# Minibinder design against TusB

The target was the sulfurtransferase complex subunit TusB from Bowmanella denitrificans.

Target sequence: MILHLLRSSPFTTLDIGQSLALMDQDDGLLLMQDAVYAIQGQGQSWFEQLQQRQGIYILKEDMQARGLSHCPGFIEQVDYSKFVTLTLTFDQVVTW

Starting binder sequence: HPPFVFNLSDEELVDFARDYLNERFGGKVTFTKKIIRAAIILFKFADEENIEELFDILEEIVEELNQ

Predicted complex (target, then binder):
């Protein structure tokens, strides 16, 4: 089980599509920093791929810092405590 | 190839993270590879405003695991 950490906006980089292509079914994806803008991706092919997965996380503090309040229900909002716990529970962590 | 680039070699970064953790815990706690990895992730992803809070959380988790 691999946790993929994304920090760049999916509207300015290709990282989210590349991470999704490498993810196994049991892998996780954590959206942090500018990657939290992925919640505004309705209509993008990568957004449809996200909707079909479990283990999609978003850092609540980074959403709040950017004034984002509407998180799709398929994405789990996590705080700093859960973020640290996630980095400890996966077998591997890949950063983008 | 996804870019995960450290300015330090992987070995140097592990040594740096272990030394930092030993300083915070006073050198009396043995750290697992996952705890050292978590410290490395915090160095890479925390900014100066968050890094102390994130390490405080990690310390609380490590202290609970060592009880």
């Amino acid at each position: 089980m691999i946790l993929h950490l994304l920090r760049s906006s999916p509207f300015t980089t290709l990282d989210i599509g590349q991470s999704l292509a490498l993810m196994d079914q049991d892998d996780g994806l954590l959206l942090m920093q500018d990657a939290v803008y992925a919640i505004q991706g309705q209509g993008q092919s990568w957004f449809e791929q996200l909707q079909q997965r479990q283990g999609i996380y978003i850092l609540k503090e980074d959403m709040q810092a950017r004034g984002l309040s509407h998180c799709p229900g398929f994405i789990e909002q996590v705080d700093y405590s859960k973020f640290v716990t996630l980095t400890l529970t996966f077998d591997q962590v890949v950063t983008w | 190839h996804p870019p995960f680039v450290f300015n330090l070699s992987d070995e140097e970064l592990v040594d740096f993270a272990r030394d930092y953790l030993n300083e915070r815990f006073g050198g009396k706690v043995t750290f697992t590879k996952k705890i050292i990895r978590a410290a490395i992730i915090l160095f890479k992803f925390a900014d100066e405003e968050n890094i102390e809070e994130l390490f405080d959380i990690l310390e609380e988790i490590v202290e609970e695991l060592n009880q």

Nothing was measured in the lab: every structure and outcome here came from computational prediction.

## 1. K34A+N50E

Binder K34, in helix 2, rested against target L88, while N50, in a loop, hydrogen-bonded to and lay against target Y80. The candidate underperformed the starting design in silico by a wide margin and had no reliable pose. Alanine has little reach and glutamate adds a charge, so either contact could have suffered.

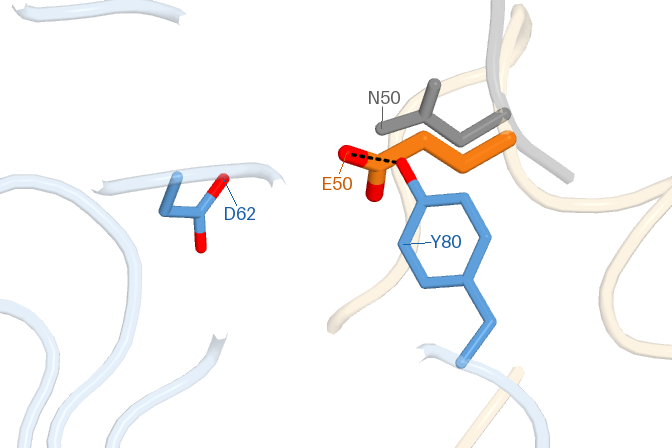
Binder N50E with target D62 and Y80, showing the old side chain in gray, the new one in orange and target residues in blue. Each close-up shows one of several predicted models, with close polar atoms joined by dashes; only those that persist from model to model count as bonds in the text.

## 2. K34Y+R37E+L54T

Binder K34 touched target L88, and L54, in helix 3, touched target Y80 and F83. R37, in helix 2, hydrogen-bonded to the target backbone at T87, F90 and D91 and leaned on Q92 and V93. This candidate greatly underperformed the start and could not be placed confidently. Glutamate cannot donate hydrogen bonds to backbone carbonyls as arginine does, making R37E a plausible but unproven cause.

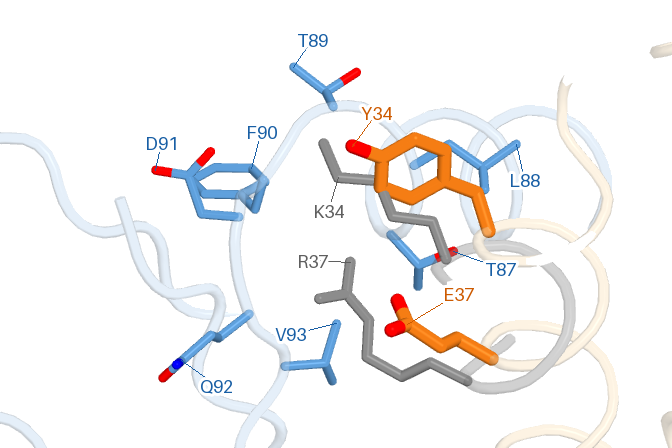
Binder R37E and K34Y with target T87 through V93.

## 3. P2M+F4L

In the binder's N-terminal loop, P2 only grazed target W96, and F4 lay against target T95. The pair underperformed the starting design. No dependable binding mode emerged, so contacts could not explain the decline.

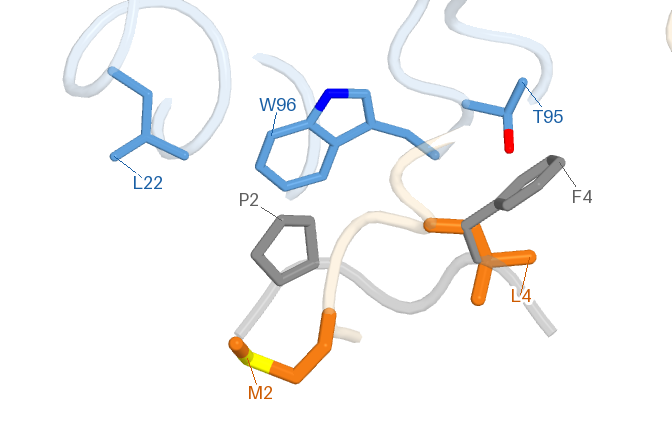
Binder F4L and P2M with target L22, T95 and W96.

## 4. P3N+L42M+L58M

Binder P3 brushed target T95 and W96, L42 in helix 2 contacted target F83, and L58 in helix 3 contacted target V84. The candidate underperformed heavily, and its position on the target was uncertain. Flexible methionines may have fitted the hydrophobic target helix less snugly, though losing the rigid proline could also have mattered.

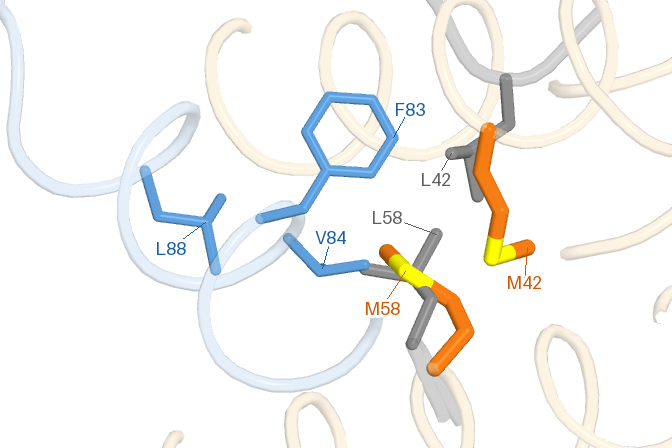
Binder L58M and L42M with target F83, V84 and L88.

## 5. A38K+L58I

Binder A38, in helix 2, sat against target L88, and L58 against target V84. Together these substitutions far underperformed the start, leaving no trustworthy pose. A long, charged lysine probably fitted poorly where a methyl group had met a leucine, and isoleucine's different branching may have added to the problem.

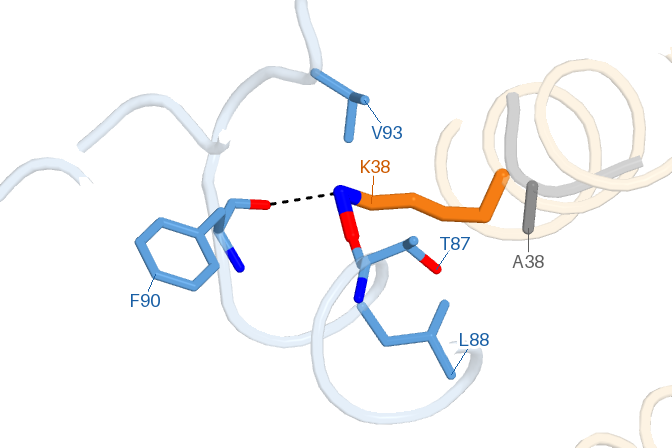
Binder A38K with target T87, L88, F90 and V93.

## 6. F4V+F6I

Both substitutions lay in the binder's N-terminal loop, where F4 touched target T95 and F6 had no lasting target contact. The candidate outperformed the start by a wide margin and became the best design so far.

V4 formed a backbone-to-backbone hydrogen bond with target T95. I6 formed another with target V93 and also rested on T95. Binder H1 gained packing and hydrogen bonds with target D15, while R37 lost its packing against target Q92 and V93. Valine and isoleucine are beta-branched and favor an extended backbone, which probably helped the loop pair with the target's last strand. Neither was tested alone.

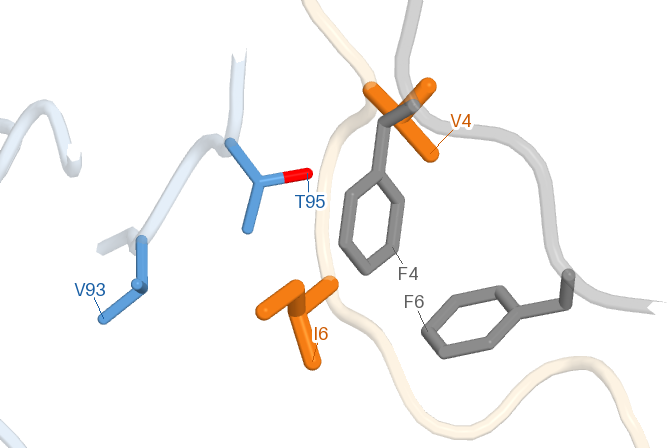
Binder F4V and F6I with target V93 and T95.

## 7. A38K+L42K

Binder A38 contacted target L88, and L42, one helical turn away, contacted target F83. Against the best design so far, the candidate underperformed severely and yielded no credible pose. Placing two charges against a hydrophobic surface was probably costly, consistent with the earlier A38K candidate.

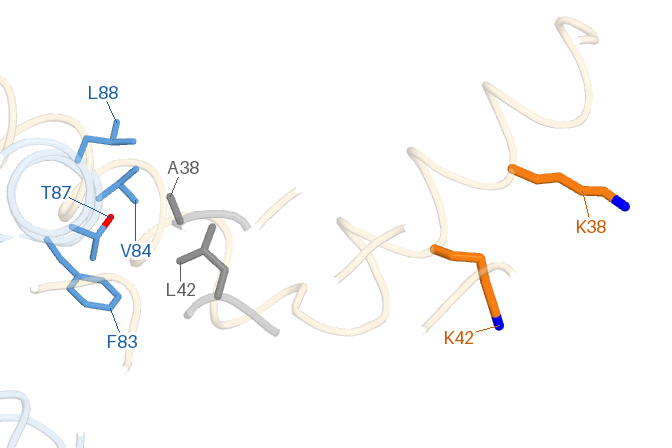
Binder A38K and L42K, overlaid on the earlier design's pose, with target F83, V84, T87 and L88.

## 8. R37I+A38S+I41V

In binder helix 2, R37 hydrogen-bonded to the target backbone at T87, F90 and D91, A38 touched target L88, and I41 touched target T87 and V93. The combination greatly underperformed the best design so far.

I37 merely skimmed target D91 and V93. S38 kept the L88 contact and added packing and a hydrogen bond with target T87, and V41 retained both of its partners. Gains elsewhere, including a hydrogen bond from binder K34 to the target T89 backbone, did not compensate. The loss of arginine's hydrogen bonds was the likeliest cause.

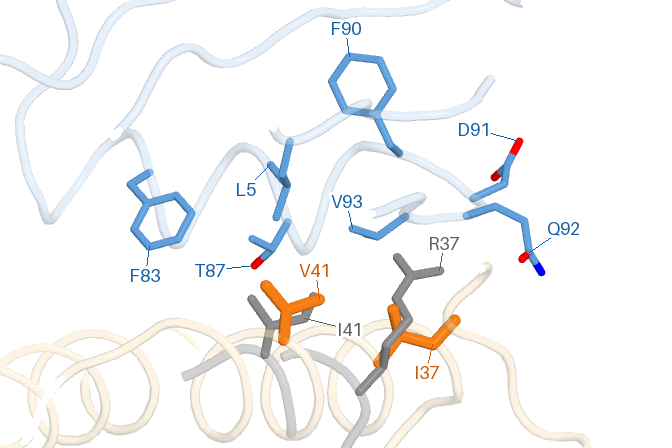
Binder I41V and R37I with target L5, F83, T87 and F90 through V93.

## 9. H1G+A38S

Binder H1 lay against target D15, hydrogen-bonding through both backbone and side chain, and A38 touched target L88. This candidate outperformed the best design so far and replaced it.

G1 kept only the backbone hydrogen bond to target D15, suggesting that the histidine ring was dispensable. S38 stayed against target L88 and hydrogen-bonded to target T87, while binder L42 gained contact with target V84 and L58 with target L88. Serine probably supplied a polar partner without crowding the helices, although its effect was not separated from that of H1G.

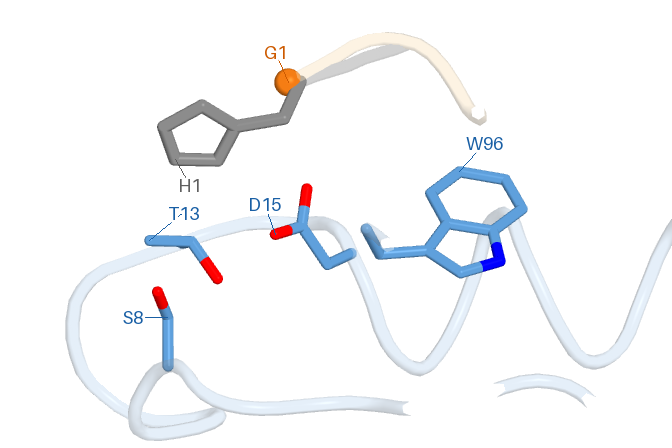
Binder H1G with target S8, T13, D15 and W96.

## 10. P3L+I35V

Binder P3 rested on target W96, and I35, in helix 2, only grazed target L88. The candidate underperformed the best design so far.

L3 touched target V94 as well as W96, and V35 remained peripheral. Several contacts appeared elsewhere, but binder K34 lost a salt bridge with target D91 and L42 lost contact with target V84. These mixed changes offered no clear explanation, though proline may have helped hold the loop in shape.

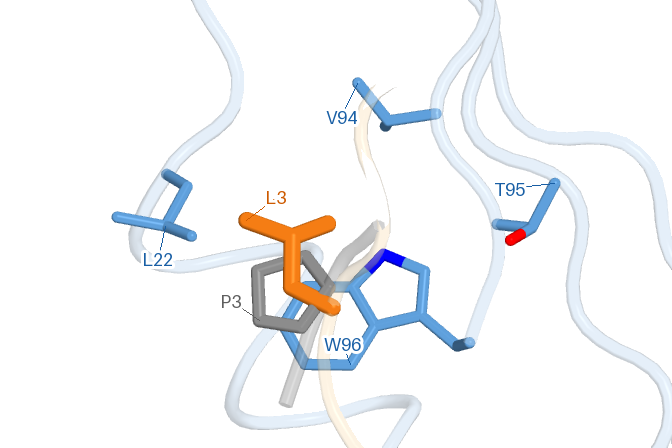
Binder P3L with target L22, V94, T95 and W96.

## 11. L54T+I57R+L58I

All three positions lay in binder helix 3, where L54 covered target Y80 and F83, I57 met target Y80, S81 and V84, and L58 met target V84 and L88. A large drop followed, with the candidate underperforming the best design so far.

Each new residue lost a target partner: T54 lost F83, R57 lost Y80 and I58 lost L88. Target Y80 also lost its hydrogen bond with binder N50 and its contact with binder E53. Despite some new packing elsewhere, helix 3 apparently no longer matched this hydrophobic surface.

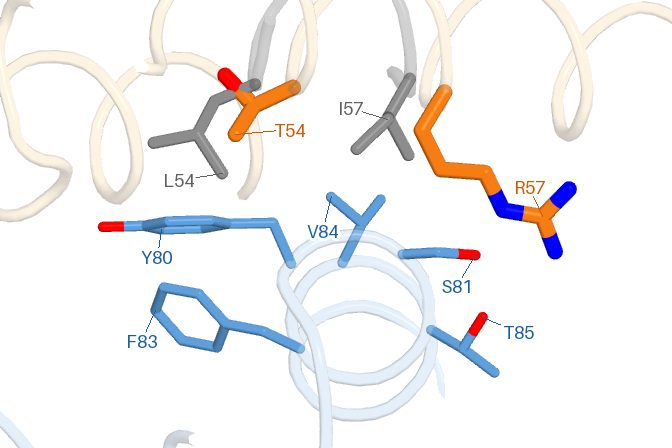
Binder I57R and L54T with target Y80, S81, F83, V84 and T85.

## 12. P3W+I6V+I61F

Binder P3 contacted target W96, and I6 paired with the target V93 backbone while touching T95. I61, in helix 3, lay against target V84 and L88. The candidate underperformed the best design so far by a long way.

Neither W3 nor V6 held a steady target contact, and F61 kept only target L88. The hydrogen bond between binder G1 and target D15 disappeared, as did the K34 salt bridge with target D91. The N-terminal loop seemed to have loosened, perhaps because tryptophan was too bulky or valine too short.

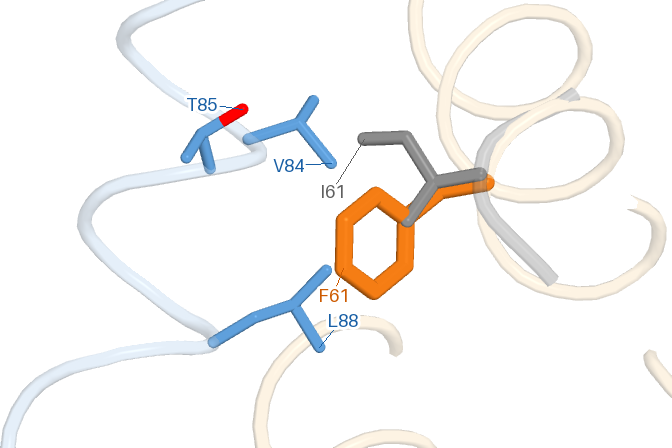
Binder I61F with target V84, T85 and L88.

## 13. I6L+L42F

Binder I6 hydrogen-bonded to the target V93 backbone and touched T95, while L42 sat against target F83 and V84. These substitutions underperformed sharply, and the resulting pose was unreliable. Leucine lacks isoleucine's beta branch and may have weakened the strand pairing, but a contribution from L42F could not be excluded.

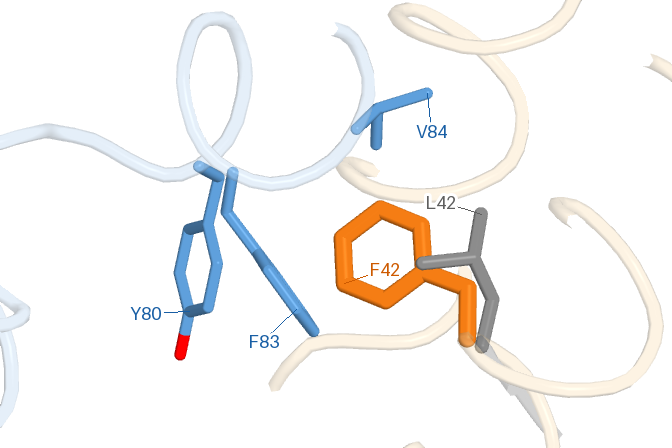
Binder L42F with target Y80, F83 and V84.

## 14. L54N+I57V

Binder L54 contacted target Y80 and F83, and I57 contacted target Y80, S81 and V84. The candidate far underperformed the best design so far and found no convincing placement. Both substitutions removed hydrophobic surface, which probably left target Y80 and its neighbors poorly covered.

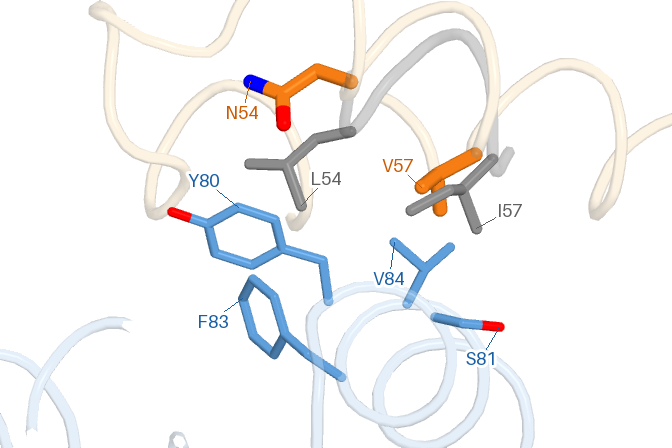
Binder I57V and L54N, overlaid on the earlier design's pose, with target Y80, S81, F83 and V84.

## 15. I41V+F45V+E53K

In binder helix 2, I41 touched target T87 and V93, and F45 touched target L5, R7, M32 and T95. E53, in helix 3, lay against target Y80. The candidate outperformed the best design so far and was carried forward.

V41 kept only target V93, and K53 still touched target Y80. V45 gave up target L5 but kept the other three, reached F83 and made a backbone hydrogen bond to Q33. Binder K44 gained a backbone hydrogen bond to target R7, while K34 lost its salt bridge with target D91 and L42 its contact with target V84. Smaller side chains may have let the end of helix 2 settle closer, though no substitution was isolated.

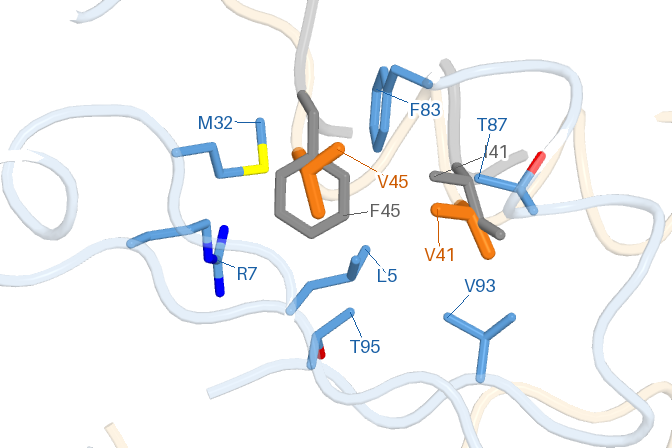
Binder F45V and I41V with target L5, R7, M32, F83, T87, V93 and T95.

## 16. L42F+E52D+E64K

Binder L42 rested on target F83, whereas E52 and E64, in helix 3, had no persistent target contacts. The candidate performed about level with the best design so far, which was retained.

F42 reached both target F83 and V84, and D52 and K64 still made no steady contacts. Binder S38 gained a hydrogen bond to the target T87 backbone but lost target L88, and V45 lost target F83. Gains and losses apparently balanced. The tolerance of phenylalanine here pointed toward I6L as the problem in candidate 13, although the backgrounds differed.

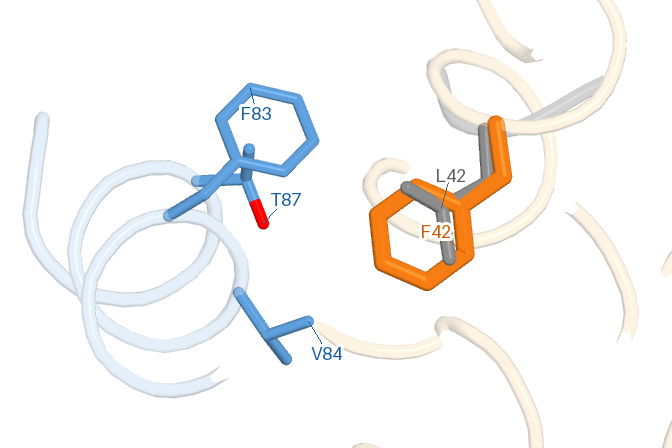
Binder L42F with target F83, V84 and T87.

## Final design and target preferences

Candidate 15 was the best overall, carrying H1G+F4V+F6I+A38S+I41V+F45V+E53K. It far outperformed the start in silico and had a confidently predicted interface.

Final binder sequence: GPPVVINLSDEELVDFARDYLNERFGGKVTFTKKIIRSAIVLFKVADEENIEKLFDILEEIVEELNQ

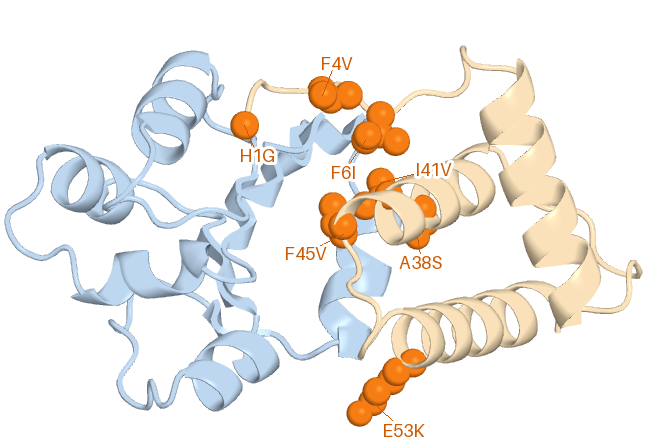
The final complex, with the target in pale blue, the binder in pale orange and side chains that differ from the start as orange spheres.

The predictions favored an N-terminal loop that paired with target V93 and T95 through the beta-branched binder residues V4 and I6. Binder P3 lay on target W96, and glycine sufficed at position 1 for a backbone bond to target D15.

In binder helix 2, they favored R37 for hydrogen bonds to the target T87, F90 and D91 backbone, and a small serine at 38 beside target T87 and L88. Compact valines suited position 41, facing target V93, and position 45, facing target R7, M32, F83 and T95. Position 42 accepted leucine or phenylalanine against target F83.

The target helix bearing Y80, F83, V84 and L88 was best matched by the hydrophobic binder residues L54, I57, L58 and I61, flanked by N50 hydrogen-bonding to Y80 and K34 resting on L88.

Although substitutions were only tested in combination, the predictions argued against replacing binder P3, I6 or R37, putting lysine at 38 or 42, and making the contact face of helix 3 smaller or more polar.